# Exploring a minibinder interface on a Pseudomonas antitoxin

Our starting design is a 65-residue helical minibinder that rests its first helix against a Pseudomonas antitoxin, a protein with an Xre/MbcA/ParS-like toxin-binding domain. All structures and binding effects described here are computed, not measured.

Target: MAFTLRDGLPADAYAQYRLHLACLTGVPADTREDEAANLVDGGFDRAVLHLLLELSNPVPVRIPADDAQTDAPKYSPDFSRTLYGIASGIALAFTVFGEKDKALRWLKKPKDRFEGRTPLDVLQDDEGQEQVITMLVQIGEGIGA

Starting binder: SDDLSGFTHDEILRIARFAALNYLPEGSPENRELLRLIDDAARKGPDDEEATQRVVDFRKKIKAQ

The predicted pose of the binder on its target:
């Protein structure tokens, strides 16, 4: 999902999105999208979850039981992909709204189109990331058009 | 409170870089100083506890504001 976003954004917006995403995840902004997927499969460290919990509060992040109790230095590939989806949604919202407080308020506000769920909660579902990313791209097209 | 005990050197530096880039105006004196401290700690490596602690302390000061 986040790996095809280059075609959906102006080049300067895509560059800013990648800078925000790098800050959240440690995936370098110049990493090709296919190589970024390989880095995510290698597992994220505890700093990624720490930052996402800070930003998402009070919307909870659902942590799988195995990952919540791990002593391992990195989270499972599946949980790391969920974290990357959340981070991608946040990074895109920062880019589209241009102001982080406004982006976070939008991400934390329940939406009728998500049946009363917040975009941050929806980002945690396998299918939900695409819905939130599509809505953000549409908002950005209206601003940039 | 925001406690970074238990995080590794690299994790601390990424958390601090996030604070520099997201909680401080770009190019402000505090933004430049925190980034400088992070770069210094990165160069000196995980064994230089004082360099790492300067990053932790500066970030803590920013978050208290």
């Amino acid at each position: 999902m986040a790996f095809t976003l280059r075609d959906g954004l102006p080049a300067d917006a895509y560059a800013q999105y990648r800078l925000h995403l790098a800050c959240l995840t440690g995936v370098p902004a110049d990493t090709r999208e296919d190589e970024a997927a390989n880095l995510v499969d290698g597992g994220f460290d505890r700093a990624v979850l720490h930052l996402l919990l800070e930003l998402s509060n009070p919307v909870p992040v659902r942590i799988p039981a195995d990952d919540a109790q791990t002593d391992a230095p990195k989270y499972s590939p599946d949980f790391s992909r969920t974290l990357y989806g959340i981070a991608s949604g946040i990074a895109l919202a920062f880019t589209v709204f241009g102001e982080k407080d406004k982006a976070l308020r939008w991400l934390k506000k329940p939406k009728d189109r998500f049946e009363g769920r917040t975009p941050l909660d929806v980002l945690q579902d396998d299918e939900g990331q695409e819905q939130v990313i599509t809505m953000l791209v549409q908002i950005g097209e209206g601003i940039g058009a | 409170s925001d406690d970074l005990s238990g995080f590794t050197h690299d994790e601390i530096l990424r958390i601090a870089r996030f604070a520099a880039l997201n909680y401080l105006p770009e190019g402000s004196p505090e933004n430049r100083e925190l980034l400088r401290l992070i770069d210094d700690a990165a160069r000196k490596g995980p064994d230089d506890e004082e360099a790492t602690q300067r990053v932790v302390d500066f970030r803590k000061k920013i978050k208290a504001q």

Along that helix, the binder's I15 and F18 cover a largely nonpolar target patch formed by C23, L24, A47, H50, L51 and L55. At one end, binder residues F7, E11 and R14 sit around the target's D45 and R46. At the other, the binder's N22 meets target K100, while its Y23 and K63 engage target E54.

Each design mutates the reference, the top-ranked binder at that point, and is compared with it.

## Design 1: E11F

E11F is a large predicted loss. The binder's E11 lies against target D45 and A47 and hydrogen-bonds to the backbone of R46. Phenylalanine removes the like-charge pairing with D45, but its bulky ring may fit poorly on this polar edge. The variant cannot be placed reliably.

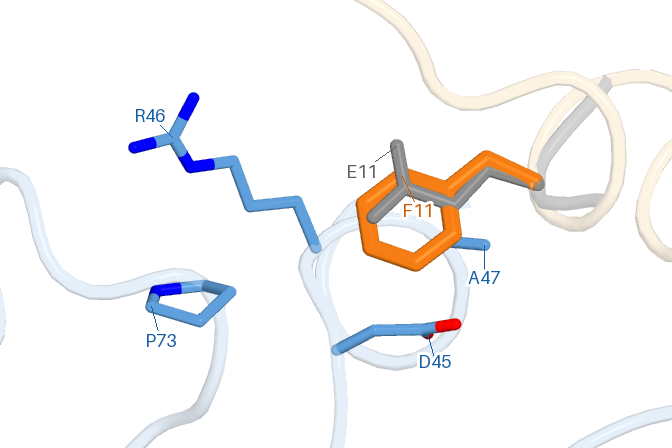
E11F overlaid on the reference pose near target D45, R46 and A47, with the old side chain gray, the new one orange and target residues blue. Throughout, dashed lines are the polar contacts of just the one model drawn; some don't hold up in repeat predictions, and the text doesn't count them.

## Design 2: I15T

The calculation strongly disfavors I15T. Isoleucine nestles among target A47, H50 and L51. Threonine is shorter and brings a hydroxyl, probably a poor match for this greasy surface, and no dependable binding mode emerges.

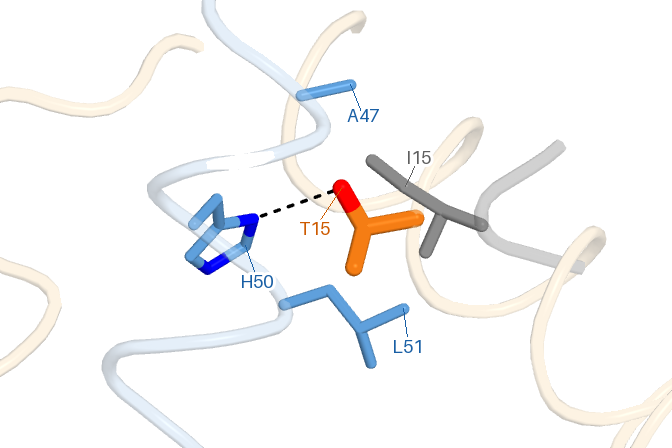
I15T beside target A47, H50 and L51.

## Design 3: F7T

F7T ranks far worse. From the loop before helix 1, the binder's F7 leans on target R46 and H50. A small polar residue likely covers too little of those side chains, though the new pose is too uncertain to check.

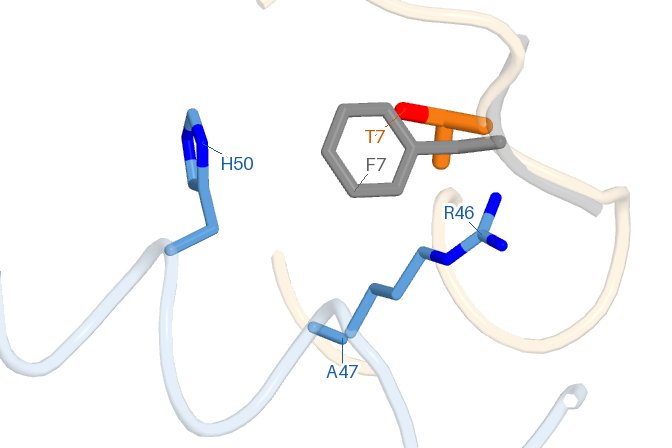
F7T overlaid on the reference pose, with target R46, A47 and H50.

## Design 4: R14Y+N22S

R14Y+N22S is predicted to be very damaging. Tyrosine cannot reproduce the salt bridge from R14 to target D45, and serine has less reach than asparagine toward target K100. With both changed and no clear pose, neither can be singled out.

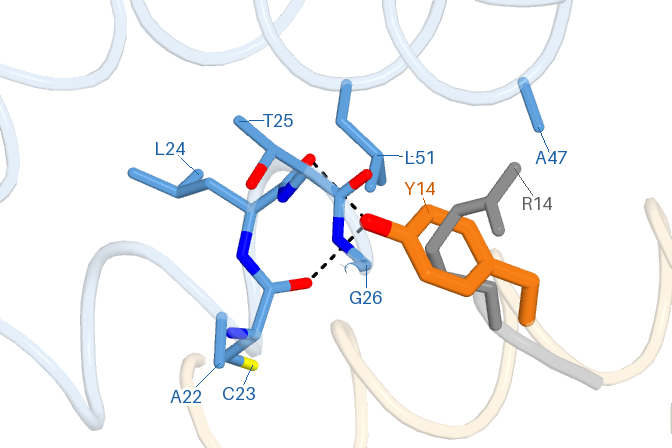
R14Y near target C23, L24, T25, G26 and A47.

## Design 5: E11D

E11D brings a steep predicted loss and leaves the binder's placement unresolved. Aspartate keeps the negative charge near target D45 but is one carbon shorter, which may compromise the hydrogen bond to the target's R46 backbone.

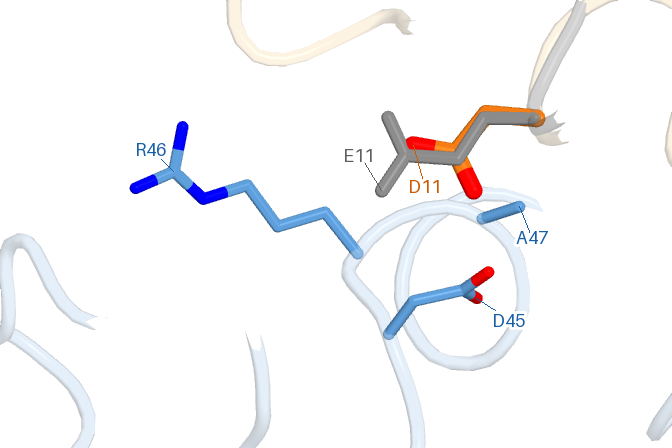
E11D overlaid on the reference pose, with target D45, R46 and A47.

## Design 6: D2V

D2V also ranks far worse, with no trustworthy pose. D2 sits in the binder's opening loop and has no consistent contact with the target, so the contacts do not explain this result.

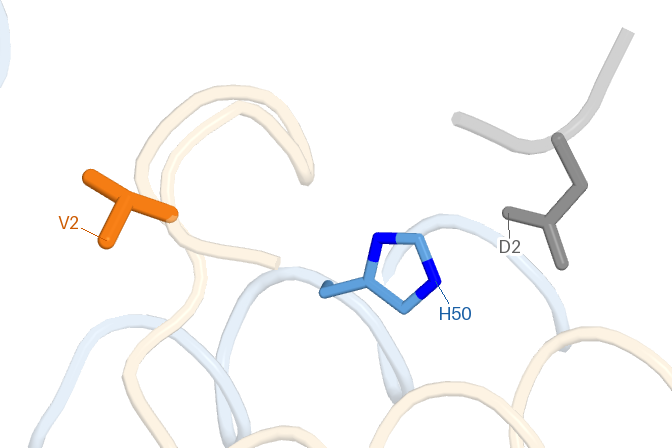
D2V overlaid on the reference pose, with target H50.

## Design 7: N22M

N22M is favored by the calculation and becomes the reference. Methionine keeps asparagine's contact with target K100 and also reaches L55. Its flexible, nonpolar chain plausibly suits both the leucine and the hydrocarbon stem of the lysine, extending the hydrophobic interface.

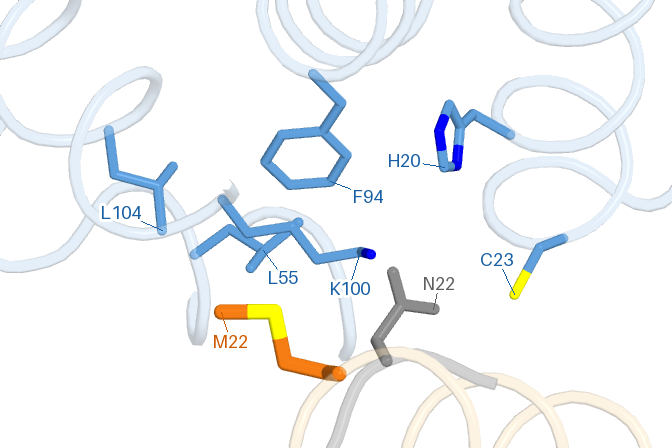
N22M among target L55, F94, K100 and L104.

## Design 8: F18I

F18I is a large predicted loss. Isoleucine still touches target C23, L24 and L51 but falls short of L55, and the binder's M22 loses contact with target K100. A new salt bridge from binder E11 to target R46 does not compensate. The phenyl ring's reach seems to matter here.

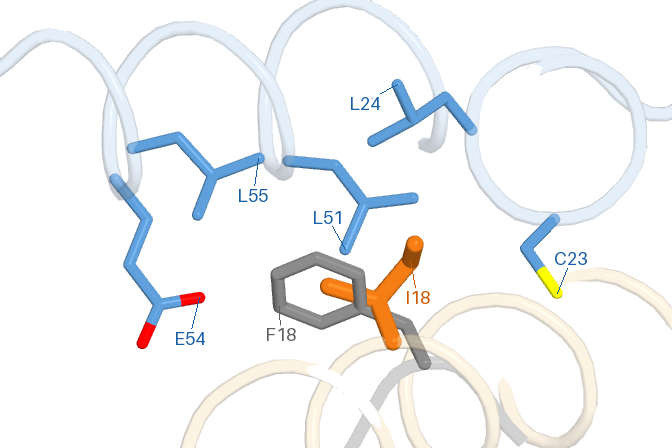
F18I with target C23, L24, L51 and L55.

## Design 9: R14N+R17L

The calculation heavily disfavors R14N+R17L. In this reference, the binder's R14 lies along target C23, T25 and G26 as well as pairing with D45, whereas its R17 only grazes C23. Both positive charges are removed, and the model finds no convincing placement.

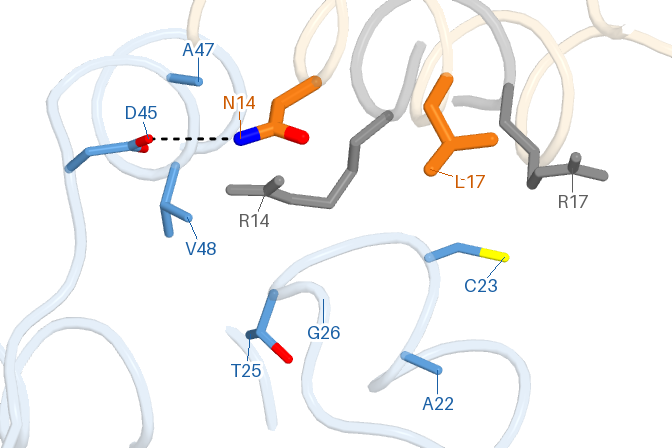
R14N+R17L near target C23, T25, G26 and D45.

## Design 10: R14N

R14N alone ranks far worse too, again without a reliable pose, so the previous loss does not require R17L. Asparagine may be too small to cover the target surface around C23, T25 and G26, and it has no charge to offer D45.

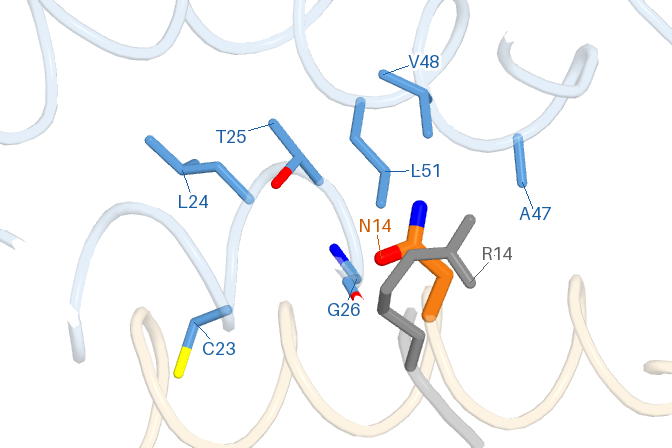
R14N near target C23, T25, G26 and A47.

## Design 11: E11A

E11A is predicted to be tolerated, ranking about level with the reference, which stays in place. Here E11 contacts target D45 and A47 without its earlier backbone hydrogen bond, and alanine merely brushes them. Relief from charge repulsion may offset the lost contact. Set beside E11F and E11D, this suggests that an ill-fitting side chain costs more than a minimal one.

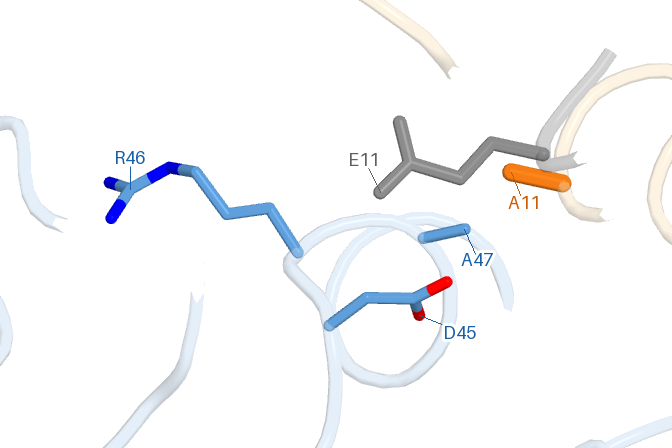
E11A beside target D45, R46 and A47.

## Design 12: F7L+R14H

F7L+R14H is a predicted gain, and both mutations enter the reference. Leucine keeps contact with target R46 but lets go of H50. Histidine gives up the D45 salt bridge, instead hydrogen-bonding to the target backbone at C23 and L24 and resting against T25 and A47. The binder's E11 also settles against target R46, adding a salt bridge and a backbone hydrogen bond.

Neither mutation is tested alone, so the credit cannot be divided. Still, position 14 evidently need not pair with D45. A compact ring with well-placed polar atoms may provide a fit that asparagine cannot.

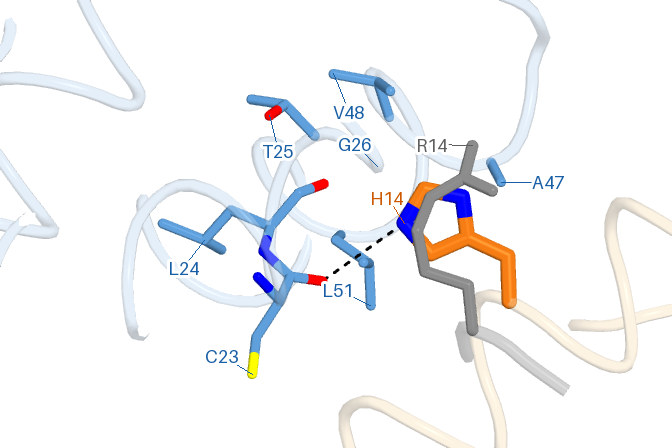
R14H among target C23, L24, T25 and A47.

## Design 13: E11D

On this new background, E11D ranks worse. Aspartate remains near target D45 and hydrogen-bonds to the backbone of A47, but loses glutamate's salt bridge and hydrogen bond with R46. The binder's G6 backbone loses its bond to R46 as well. The shorter chain appears to keep the repulsion while giving up the compensation.

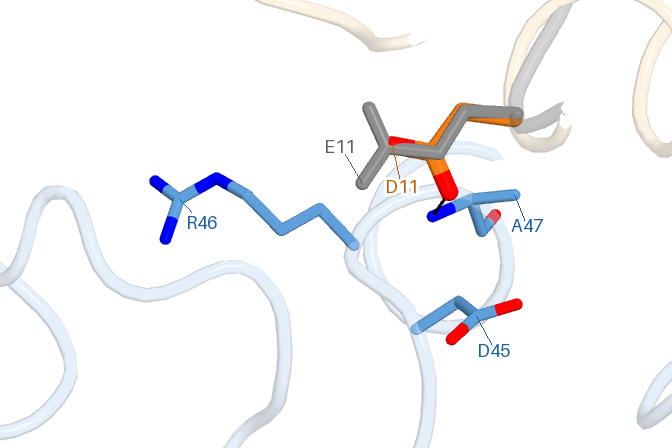
E11D with target D45, R46 and A47.

## Design 14: L21Y

L21Y is predicted to be advantageous and is carried forward. Leucine touches only target C23. Tyrosine retains that contact, extends to H20 and K100, and hydrogen-bonds with H20. A broad ring with a polar tip seems well suited to this mixed rim of the site.

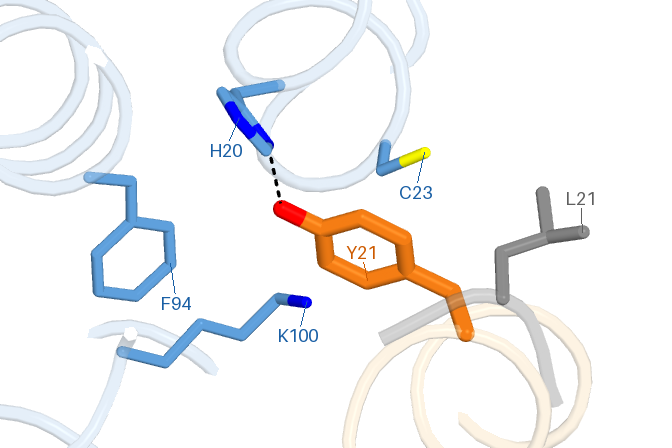
L21Y with target H20, C23, F94 and K100.

## Design 15: F18Y

F18Y is strongly disfavored by the calculation. Tyrosine keeps phenylalanine's contacts with target L24, L51 and L55 and adds C23, so lost contacts are not the explanation. A possible cause is the hydroxyl, which enters nonpolar surroundings with no apparent hydrogen-bond partner.

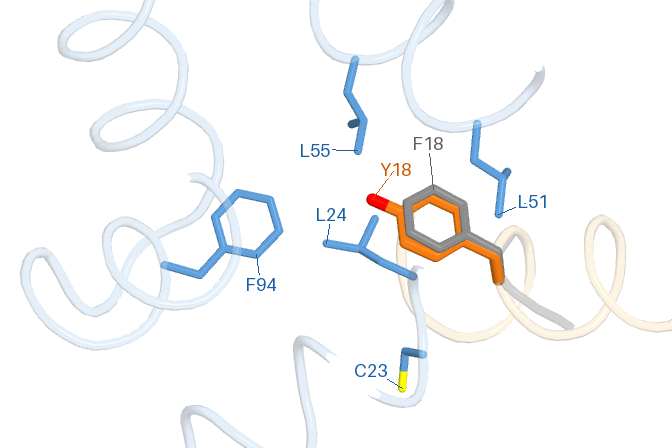
F18Y among target C23, L24, L51 and L55.

## Design 16: K63F

K63F produces a large predicted loss. From helix 3, lysine forms a salt bridge with target E54, while phenylalanine finds no lasting contact. The binder's R59 also loses its bridge to E54, and its L4 leaves target H50. The lysine may therefore help hold the wider binder in position.

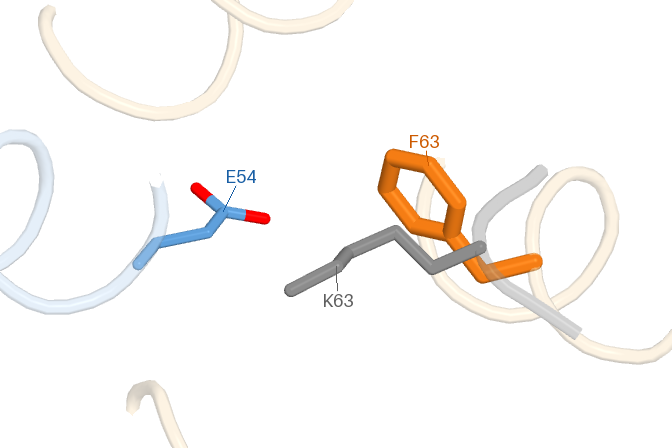
K63F near target E54.

## What the target wants

The best design overall is Design 14, carrying F7L+R14H+L21Y+N22M. It ranks far better than the start, and its interface is predicted with confidence.

Final binder: SDDLSGLTHDEILHIARFAAYMYLPEGSPENRELLRLIDDAARKGPDDEEATQRVVDFRKKIKAQ

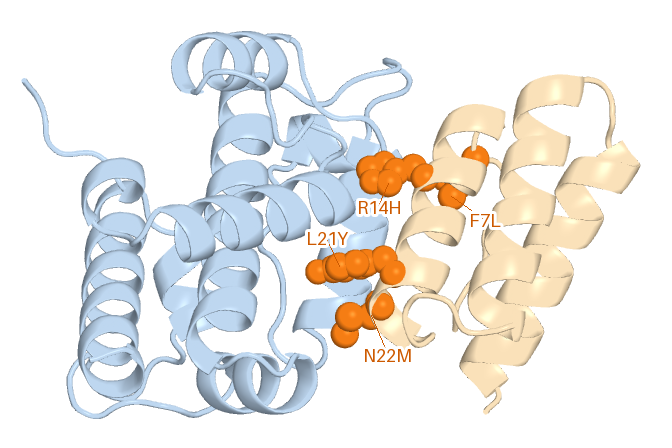
The final complex, with the target pale blue, the binder pale orange and side chains that differ from the start as orange spheres.

The predictions favor a hydrophobic center on helix 1, with binder I15 against target A47, H50 and L51, and F18 against L24, L51 and L55. Beside it, they favor a long nonpolar residue at binder position 22, where methionine ends up touching target L55, F94 and K100, and a tyrosine at 21 that can hydrogen-bond to target H20.

Around the edge, the favored binder pairs a hydrophobic L7 against target R46 with an H14 that bonds to the target's C23 backbone. Glutamate at 11 can engage target R46, although alanine is tolerated on an earlier background. Target E54 is met by a hydrogen bond from binder Y23 and by positive charges from R59 and K63.

The calculations argue against threonine at binder positions 7 or 15, isoleucine or tyrosine at 18, aspartate or phenylalanine at 11, asparagine at 14, and trading away the charge at 63 for an aromatic ring. Valine at 2 is also disfavored, for reasons the contacts leave open.